# Helical recognition of a Burkholderiales cyclase domain-containing protein

The target is an adenylate/guanylate cyclase domain-containing protein from Burkholderiales, and the sequence used here may represent just one domain of it.

Target sequence: MDKRSAVVINGKSVSIEWTRSAERALVDRSRPLVVELELYFSCLVKKFVRFHDEPAGRAAVGVGDKLMLCFRSVTSTACTMEVAERLGRQPETELDTAASKQFAPKRVRLNFRGGRWQGEFWM

The binder is a helical miniprotein of 64 residues.

Starting binder sequence: DKDEMLRLLKFSFQLNTQMQLDKGDLKKAREIGEKIYQNAVKAAGGDKNQQYVRELLELKKQLN

Folding the sequences together gives this model.
Amino acid sequence: MDKRSAVVINGKSVSIEWTRSAERALVDRSRPLVVELELYFSCLVKKFVRFHDEPAGRAAVGVGDKLMLCFRSVTSTACTMEVAERLGRQPETELDTAASKQFAPKRVRLNFRGGRWQGEFWM
Amino acid sequence: DKDEMLRLLKFSFQLNTQMQLDKGDLKKAREIGEKIYQNAVKAAGGDKNQQYVRELLELKKQLN
Repeated sequence: MDKRSAVVINGKSVSIEWTRSAERALVDRSRPLVVELELYFSCLVKKFVRFHDEPAGRAAVGVGDKLMLCFRSVTSTACTMEVAERLGRQPETELDTAASKQFAPKRVRLNFRGGRWQGEFWM
Repeated sequence: DKDEMLRLLKFSFQLNTQMQLDKGDLKKAREIGEKIYQNAVKAAGGDKNQQYVRELLELKKQLN
């Protein structure tokens, strides 16, 4: 029942799945949904998913007409459990080296429920 | 799966400890290395024989 597609990020194939409710929500949009997938490197390796209404200068790849993905590797100057859990607030430092580009998500799953986007990805 | 965990944890270890070594803060580099190691042991359910845990221990020892 879920929709499925694939794109290339960092030279690797990324599988993307989304629910029927997500598909209906995507169809209704006037601009593509941008899904930011963040891999955070600290004392724990953490994953965060954020949703944006427009690309706003992000390096994003299209998944059809209504969906875009952006994958970022980041770190911070602090290496604590508390910072790792709140990284989406600030500060974080983007990693754009060849070494950090060895990573890409393998699978992404999206849903839309209760008026909110939900997402998860696996490495 | 476990191979990717190793790559992610080794990358994080080297990145975060090197950042402190670049600042000349060996004490902080050692503290961060210990935290990453302990978190890897926890992620392994305490199994210190897993390859990624053993390799992180060797990296941690190199800081000492």

The site combines strand, loop and helix. Target residues L39, F41 and V45 form a hydrophobic surface with L95, A99, F103 and M123. Beside it lie the S42–C43–L44 loop and the polar stretch T75–S76–T77. Binder helix 1 runs across the hydrophobic surface, while helix 2 meets the loop and target C79.

All structures and binding changes described here are computed, not measured. Each trial is compared with the parent sequence, meaning the best design up to that point.

## Trial 1: N16S

With N16S, the binder is predicted to end up binding about as well as before. In helix 1, binder N16 hydrogen-bonds to target T75, whereas the shorter serine loses that bond and only grazes target S42. The bond therefore seems dispensable in this setting. The parent sequence keeps N16.

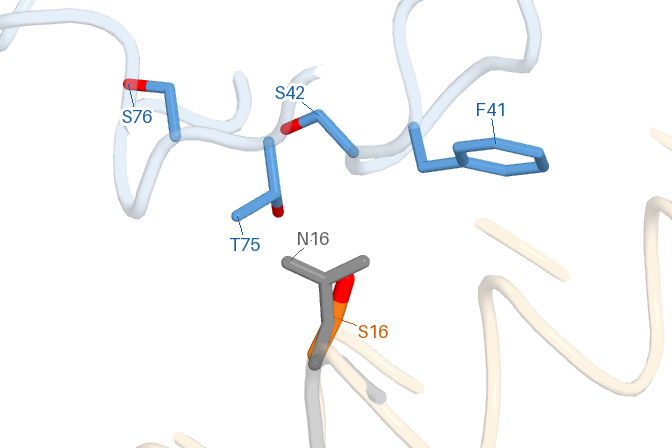
N16S near target F41, S42, T75 and S76, with the old side chain in gray, the new one in orange and target residues in blue. Only one of the repeated predictions is pictured each time, with dashes for its possible hydrogen bonds; the text counts only contacts that most of the models share.

## Trial 2: F11W/N39R

If the binder carries F11W/N39R, it is expected to bind far less strongly. Binder F11, in helix 1, nestles among target F41, L95, A99, S100 and F103. Binder N39, in helix 2, hydrogen-bonds to the backbone of target C43 and rests against L44. The variant has no reliable modelled pose. Both replacements are larger and could crowd their surroundings, but their effects cannot be separated. Neither is kept.

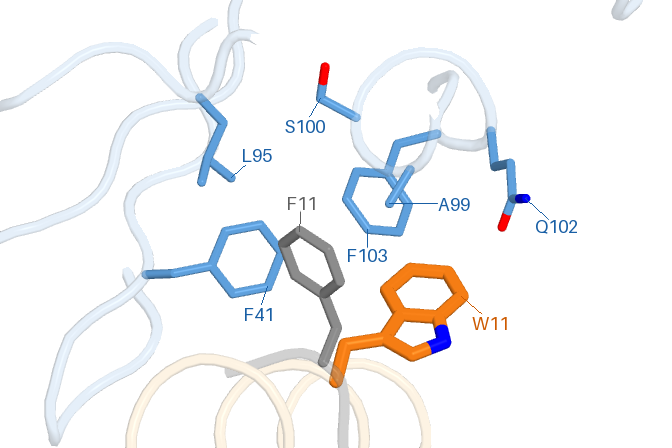
F11W with target F41, L95, A99, S100, Q102 and F103.

## Trial 3: F11L/K35N

Our model suggests that F11L/K35N has little effect on recognition of the target. Leucine at binder position 11 keeps target F41 and F103 but loses L95, A99 and S100. In helix 2, N35 touches target C43 as K35 does.

The pose also shifts. Binder E4 gains a salt bridge to target K47 and a hydrogen bond to the M123 backbone, while binder L8 and L15 lose target F103 and T75, respectively. These gains and losses may roughly cancel. The parent sequence stays.

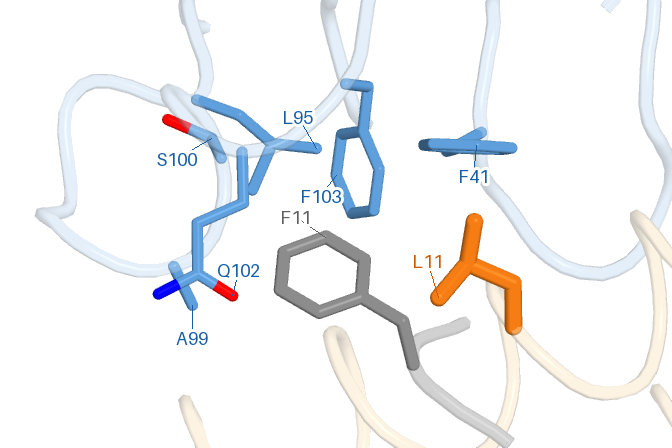
F11L among target F41, L95, A99, S100, Q102 and F103.

## Trial 4: S12E/L15S

The S12E/L15S variant is predicted to engage the target less strongly than the parent sequence. In helix 1, glutamate preserves the packing of binder S12 on target F41 and its hydrogen bond to the S42 backbone, and adds contacts with C43. One turn along, binder L15 lies against target T75 and L95, but serine merely brushes L95. Lost hydrophobic packing is a plausible cause, although burying part of a charged glutamate could also be costly. The pair is dropped.

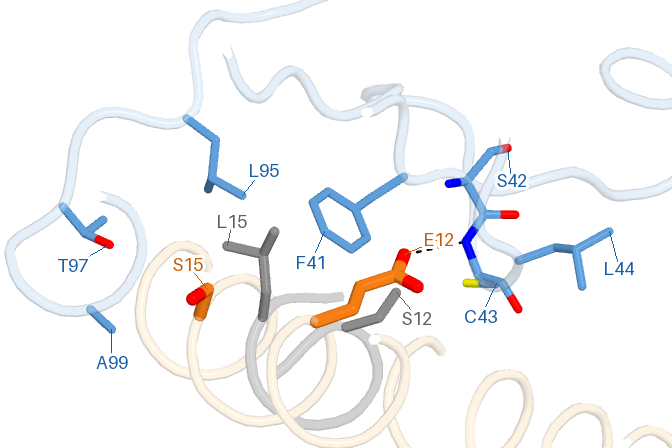
S12E/L15S with target F41, S42, C43, L44, L95, T97 and A99.

## Trial 5: L9M/F11W

The L9M/F11W variant shows reduced predicted binding. Binder L9, in helix 1, makes only a glancing contact with target V45, whereas F11 is surrounded by target F41, F103 and their neighbors. The variant cannot be placed with confidence. Since F11W also appears in trial 2, suspicion falls on its bulky indole ring, though it is never tested alone. Both substitutions are discarded.

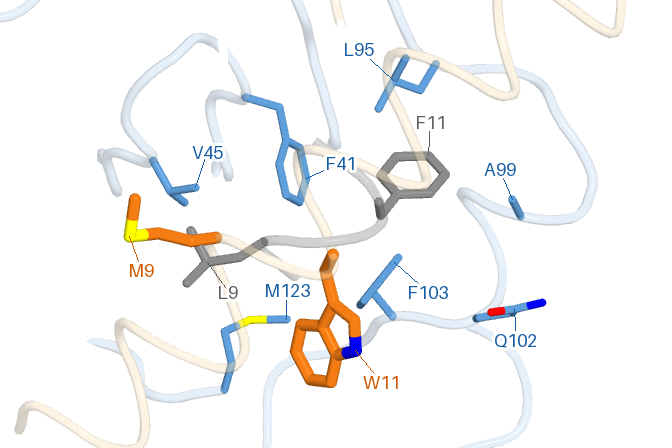
L9M/F11W with target F41, V45, L95, A99, Q102, F103 and M123.

## Trial 6: E4S/I32Q

For E4S/I32Q, the prediction is weaker binding. Binder E4, early in helix 1, leans on target M123, and binder I32, in helix 2, on target C79. No dependable pose emerges for the variant. Serine shortens one side chain and glutamine makes the other polar, so either might weaken packing at the margins of the site. The parent sequence is unchanged.

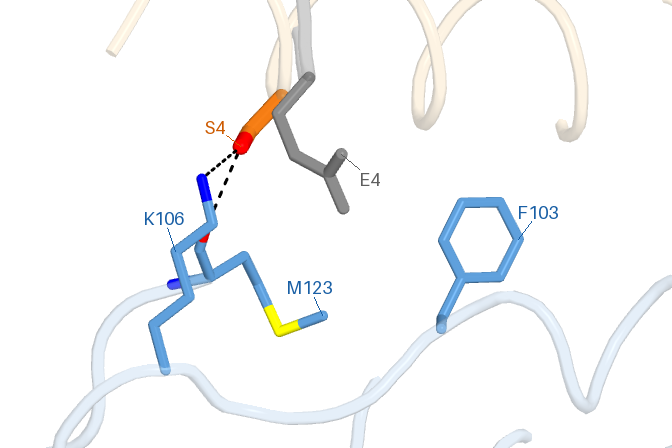
E4S near target F103, K106 and M123.

## Trial 7: F11I/L15Y

With F11I/L15Y, the binder is predicted to end up binding far worse. Binder F11 and L15 sit on the same face of helix 1 and share target L95 as a partner. The variant's position on the target is uncertain. Since leucine is tolerated at position 11 in trial 3, losing the ring seems an incomplete explanation. Isoleucine's branching near the backbone, or tyrosine's bulk beside target T75, may be responsible. Neither is retained.

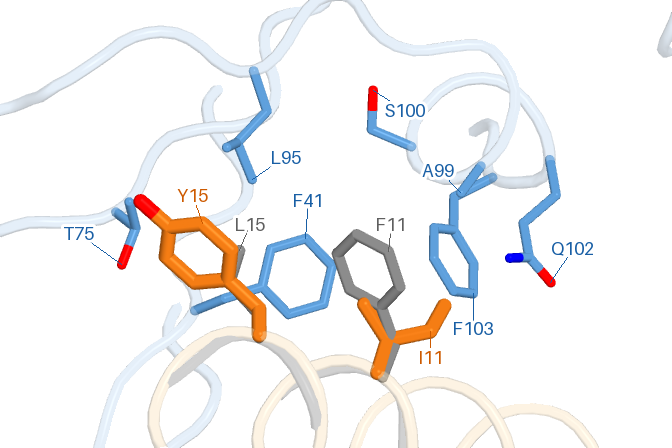
F11I/L15Y laid onto the parent's pose, with target F41, T75, L95, A99, S100, Q102 and F103.

## Trial 8: L9Y/N16Q

If the binder carries L9Y/N16Q, it is expected to bind more strongly. Tyrosine at binder position 9 turns leucine's glancing contact with target V45 into real packing. Glutamine, one methylene longer than binder N16, keeps the hydrogen bond to target T75, adds one to the S76 backbone and lies against S42. Elsewhere, binder L8 gains target L39, while binder R7 loses a hydrogen bond to target Q102.

Extra reach plausibly helps at both positions, though the credit cannot be divided. The variant becomes the parent sequence.

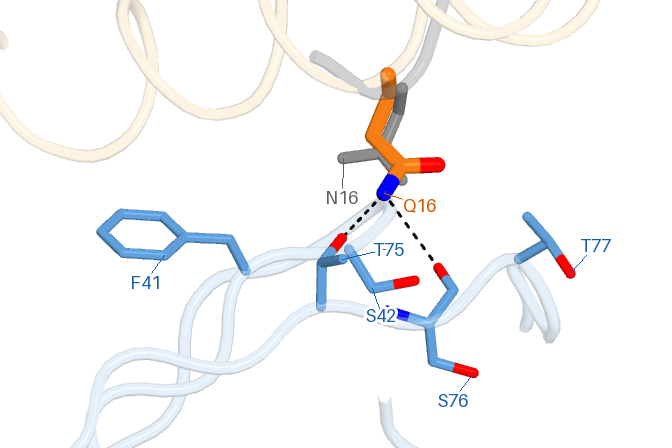
N16Q with target F41, S42, T75, S76 and T77.

## Trial 9: S12N/Q16T

Our model suggests that S12N/Q16T leaves recognition about the same. Asparagine at binder position 12 keeps serine's contacts with target F41 and the S42 backbone, and adds V45. Threonine at position 16 still touches target S42 but gives up glutamine's hydrogen bonds to T75 and S76. New packing, including binder M19 on target T75, may compensate. As in trial 1, hydrogen bonds from position 16 appear optional. S12 and Q16 remain.

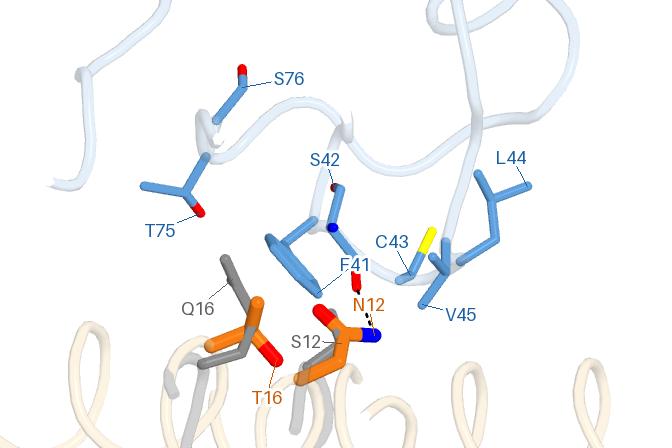
S12N/Q16T with target F41, S42, C43, L44, V45, T75 and S76.

## Trial 10: L8F/I36K

The L8F/I36K variant is predicted to engage the target far less strongly than the parent sequence. Binder L8, in helix 1, fits among target L39, F41, V45 and F103, and binder I36, in helix 2, covers target C43. No convincing pose is found for the variant. A rigid ring may not fit the leucine's space, and lysine brings charge to a largely nonpolar contact. Either could account for the loss, and both are dropped.

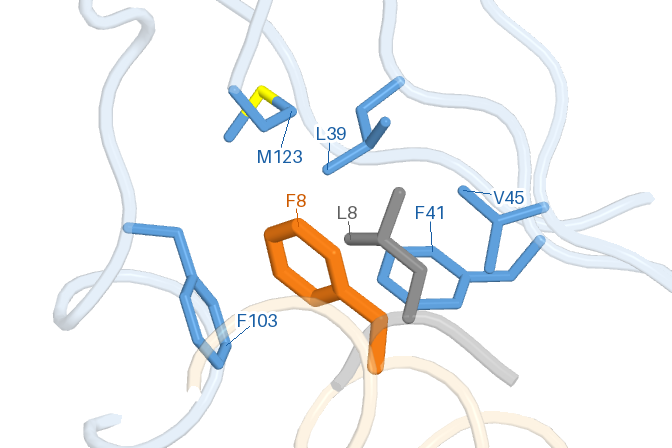
L8F among target L39, F41, V45, F103 and M123.

## Trial 11: E4F/R7W

The E4F/R7W variant shows reduced predicted binding. Phenylalanine at binder position 4 keeps contact with target M123 and adds F103, but loses glutamate's hydrogen bond to the M123 backbone. Tryptophan packs on target F103 as binder R7 does, without placing a positive charge near target K106. Binder F11 loses target A99, while other contacts form along helix 1. This mixture does not clearly explain the decline, and the parent sequence stays.

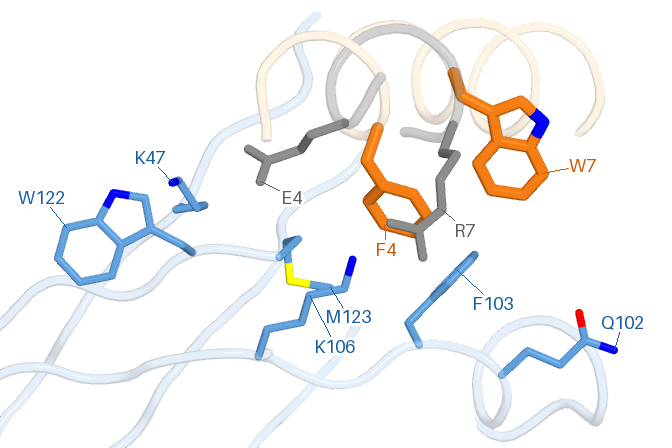
E4F/R7W with target K47, Q102, F103, K106, W122 and M123.

## Trial 12: L8M/F11Y

For L8M/F11Y, the prediction is much weaker binding. In the parent sequence, binder L8 and F11 both press on target F41 and F103; the variant has no trustworthy pose. These substitutions look conservative, yet methionine is longer and more flexible than leucine, and tyrosine adds a hydroxyl that may find no partner on a mostly nonpolar surface. Neither is carried forward.

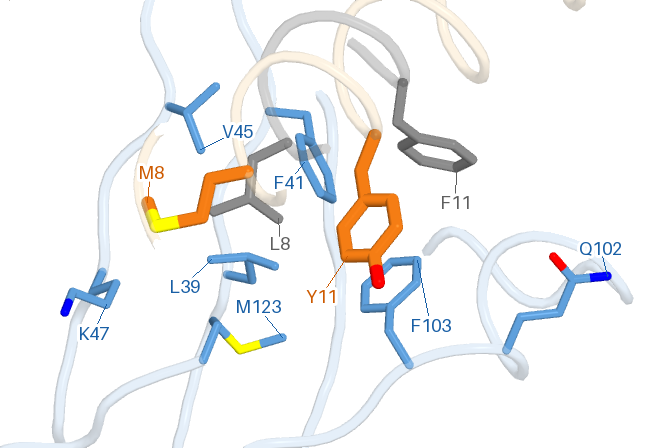
L8M/F11Y with target L39, F41, V45, K47, Q102, F103 and M123.

## Trial 13: L8R/F11Y

With L8R/F11Y, the binder is predicted to end up binding far worse. Again the variant cannot be reliably positioned. Arginine would bring charge into the hydrophobic space that binder L8 fills among target L39, F41, V45 and F103. However, F11Y is shared with trial 12 and could explain both results. L8 and F11 are kept.

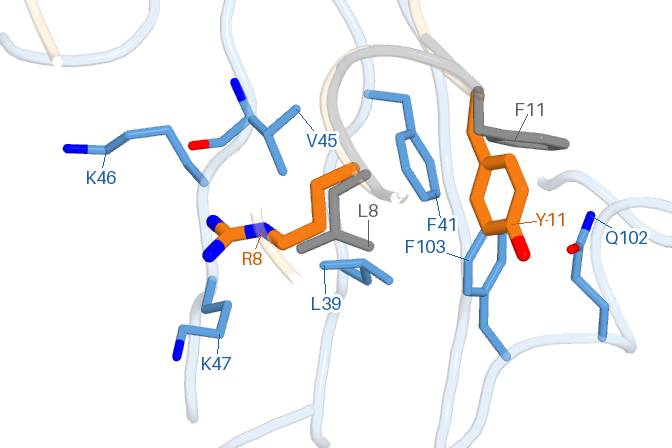
L8R/F11Y laid onto the parent's pose, with target L39, F41, V45, K46, K47, Q102 and F103.

## Trial 14: I32V/I36V

If the binder carries I32V/I36V, it is expected to bind more strongly. Each substitution trims one carbon from a side chain in helix 2. Binder V36 packs on target C43 as I36 does, and position 32 has no persistent target contact in either this variant or its parent. The contacts do not explain the gain, though the smaller side chains might let the helix settle more comfortably. Both valines enter the parent sequence.

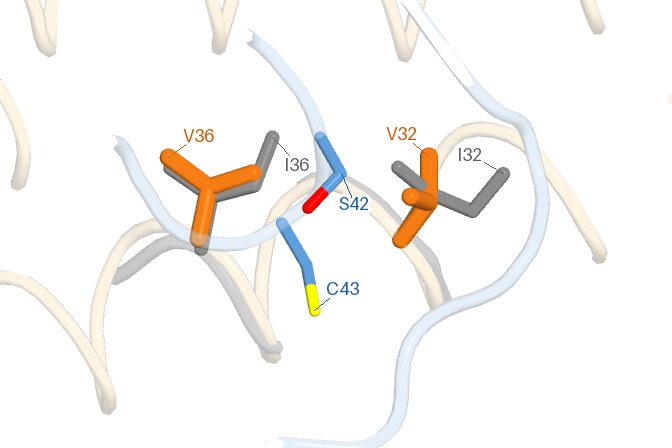
I32V/I36V with target S42 and C43.

## Trial 15: L56M

Our model suggests that L56M enhances recognition of the target. Binder position 56 lies in helix 3, and neither leucine nor methionine makes a lasting contact with the target. The effect is presumably indirect, perhaps arising from packing between the binder's own helices. M56 joins the parent sequence.

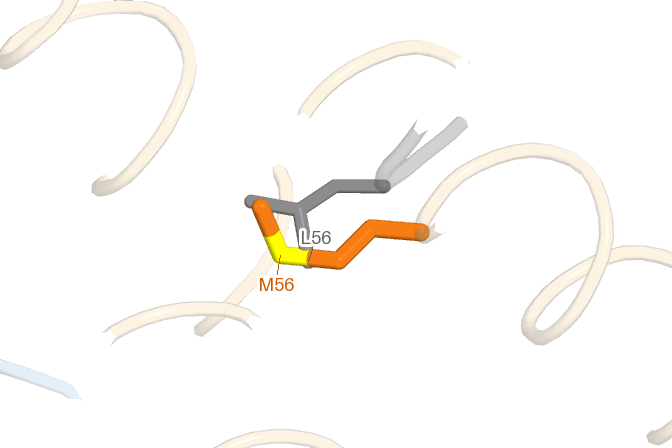
L56M, with no target residue close enough to be drawn.

## Trial 16: R7I/S12V

The R7I/S12V variant is predicted to engage the target less strongly than the parent sequence. Isoleucine loses the contact of binder R7 with target F103. Valine at binder position 12 keeps target F41 and adds V45, but lacks serine's hydroxyl and loses the hydrogen bond to the S42 backbone. Binder L15 also leaves target T75. These losses may outweigh a new salt bridge between binder E4 and target K106. The pair is not kept.

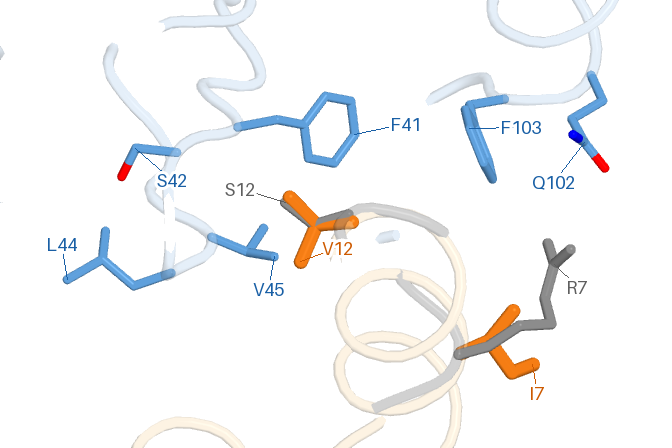
R7I/S12V with target F41, S42, L44, V45, Q102 and F103.

## The resulting design

The best design carries L9Y/N16Q/I32V/I36V/L56M. It is predicted to bind far better than the starting binder, and its interface is modelled with confidence.

Final binder sequence: DKDEMLRLYKFSFQLQTQMQLDKGDLKKAREVGEKVYQNAVKAAGGDKNQQYVREMLELKKQLN

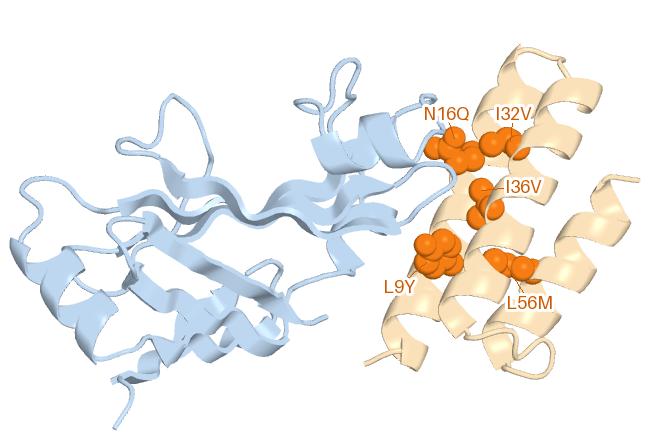
The final complex, with the target in pale blue, the binder in pale orange and side chains that differ from the start as orange spheres.

## What this target wants from a binder

The predictions favor a hydrophobic face on helix 1: binder L8 among target L39, F41, V45, F103 and M123; binder F11 against target F41, A99 and F103; and binder L15 against target T75 and L95. Leucine is tolerated at position 11 in a shifted pose, together with K35N.

Beside this core, they favor Y9 on target L44 and V45, paired with Q16 reaching target T75 and S76. A small, neutral polar residue at binder position 12 suits the target's S42 backbone. On helix 2, the favored arrangement has V36 on target C43 and N39 hydrogen-bonded to its backbone, with V32 and helix 3's M56 apparently helping indirectly.

The predictions argue against tryptophan, tyrosine or isoleucine at binder position 11, replacing L8 or L15, and exchanging E4 and R7 for hydrophobic residues. Each warning rests on paired substitutions, so it is firmer for the combinations tried than for any single residue.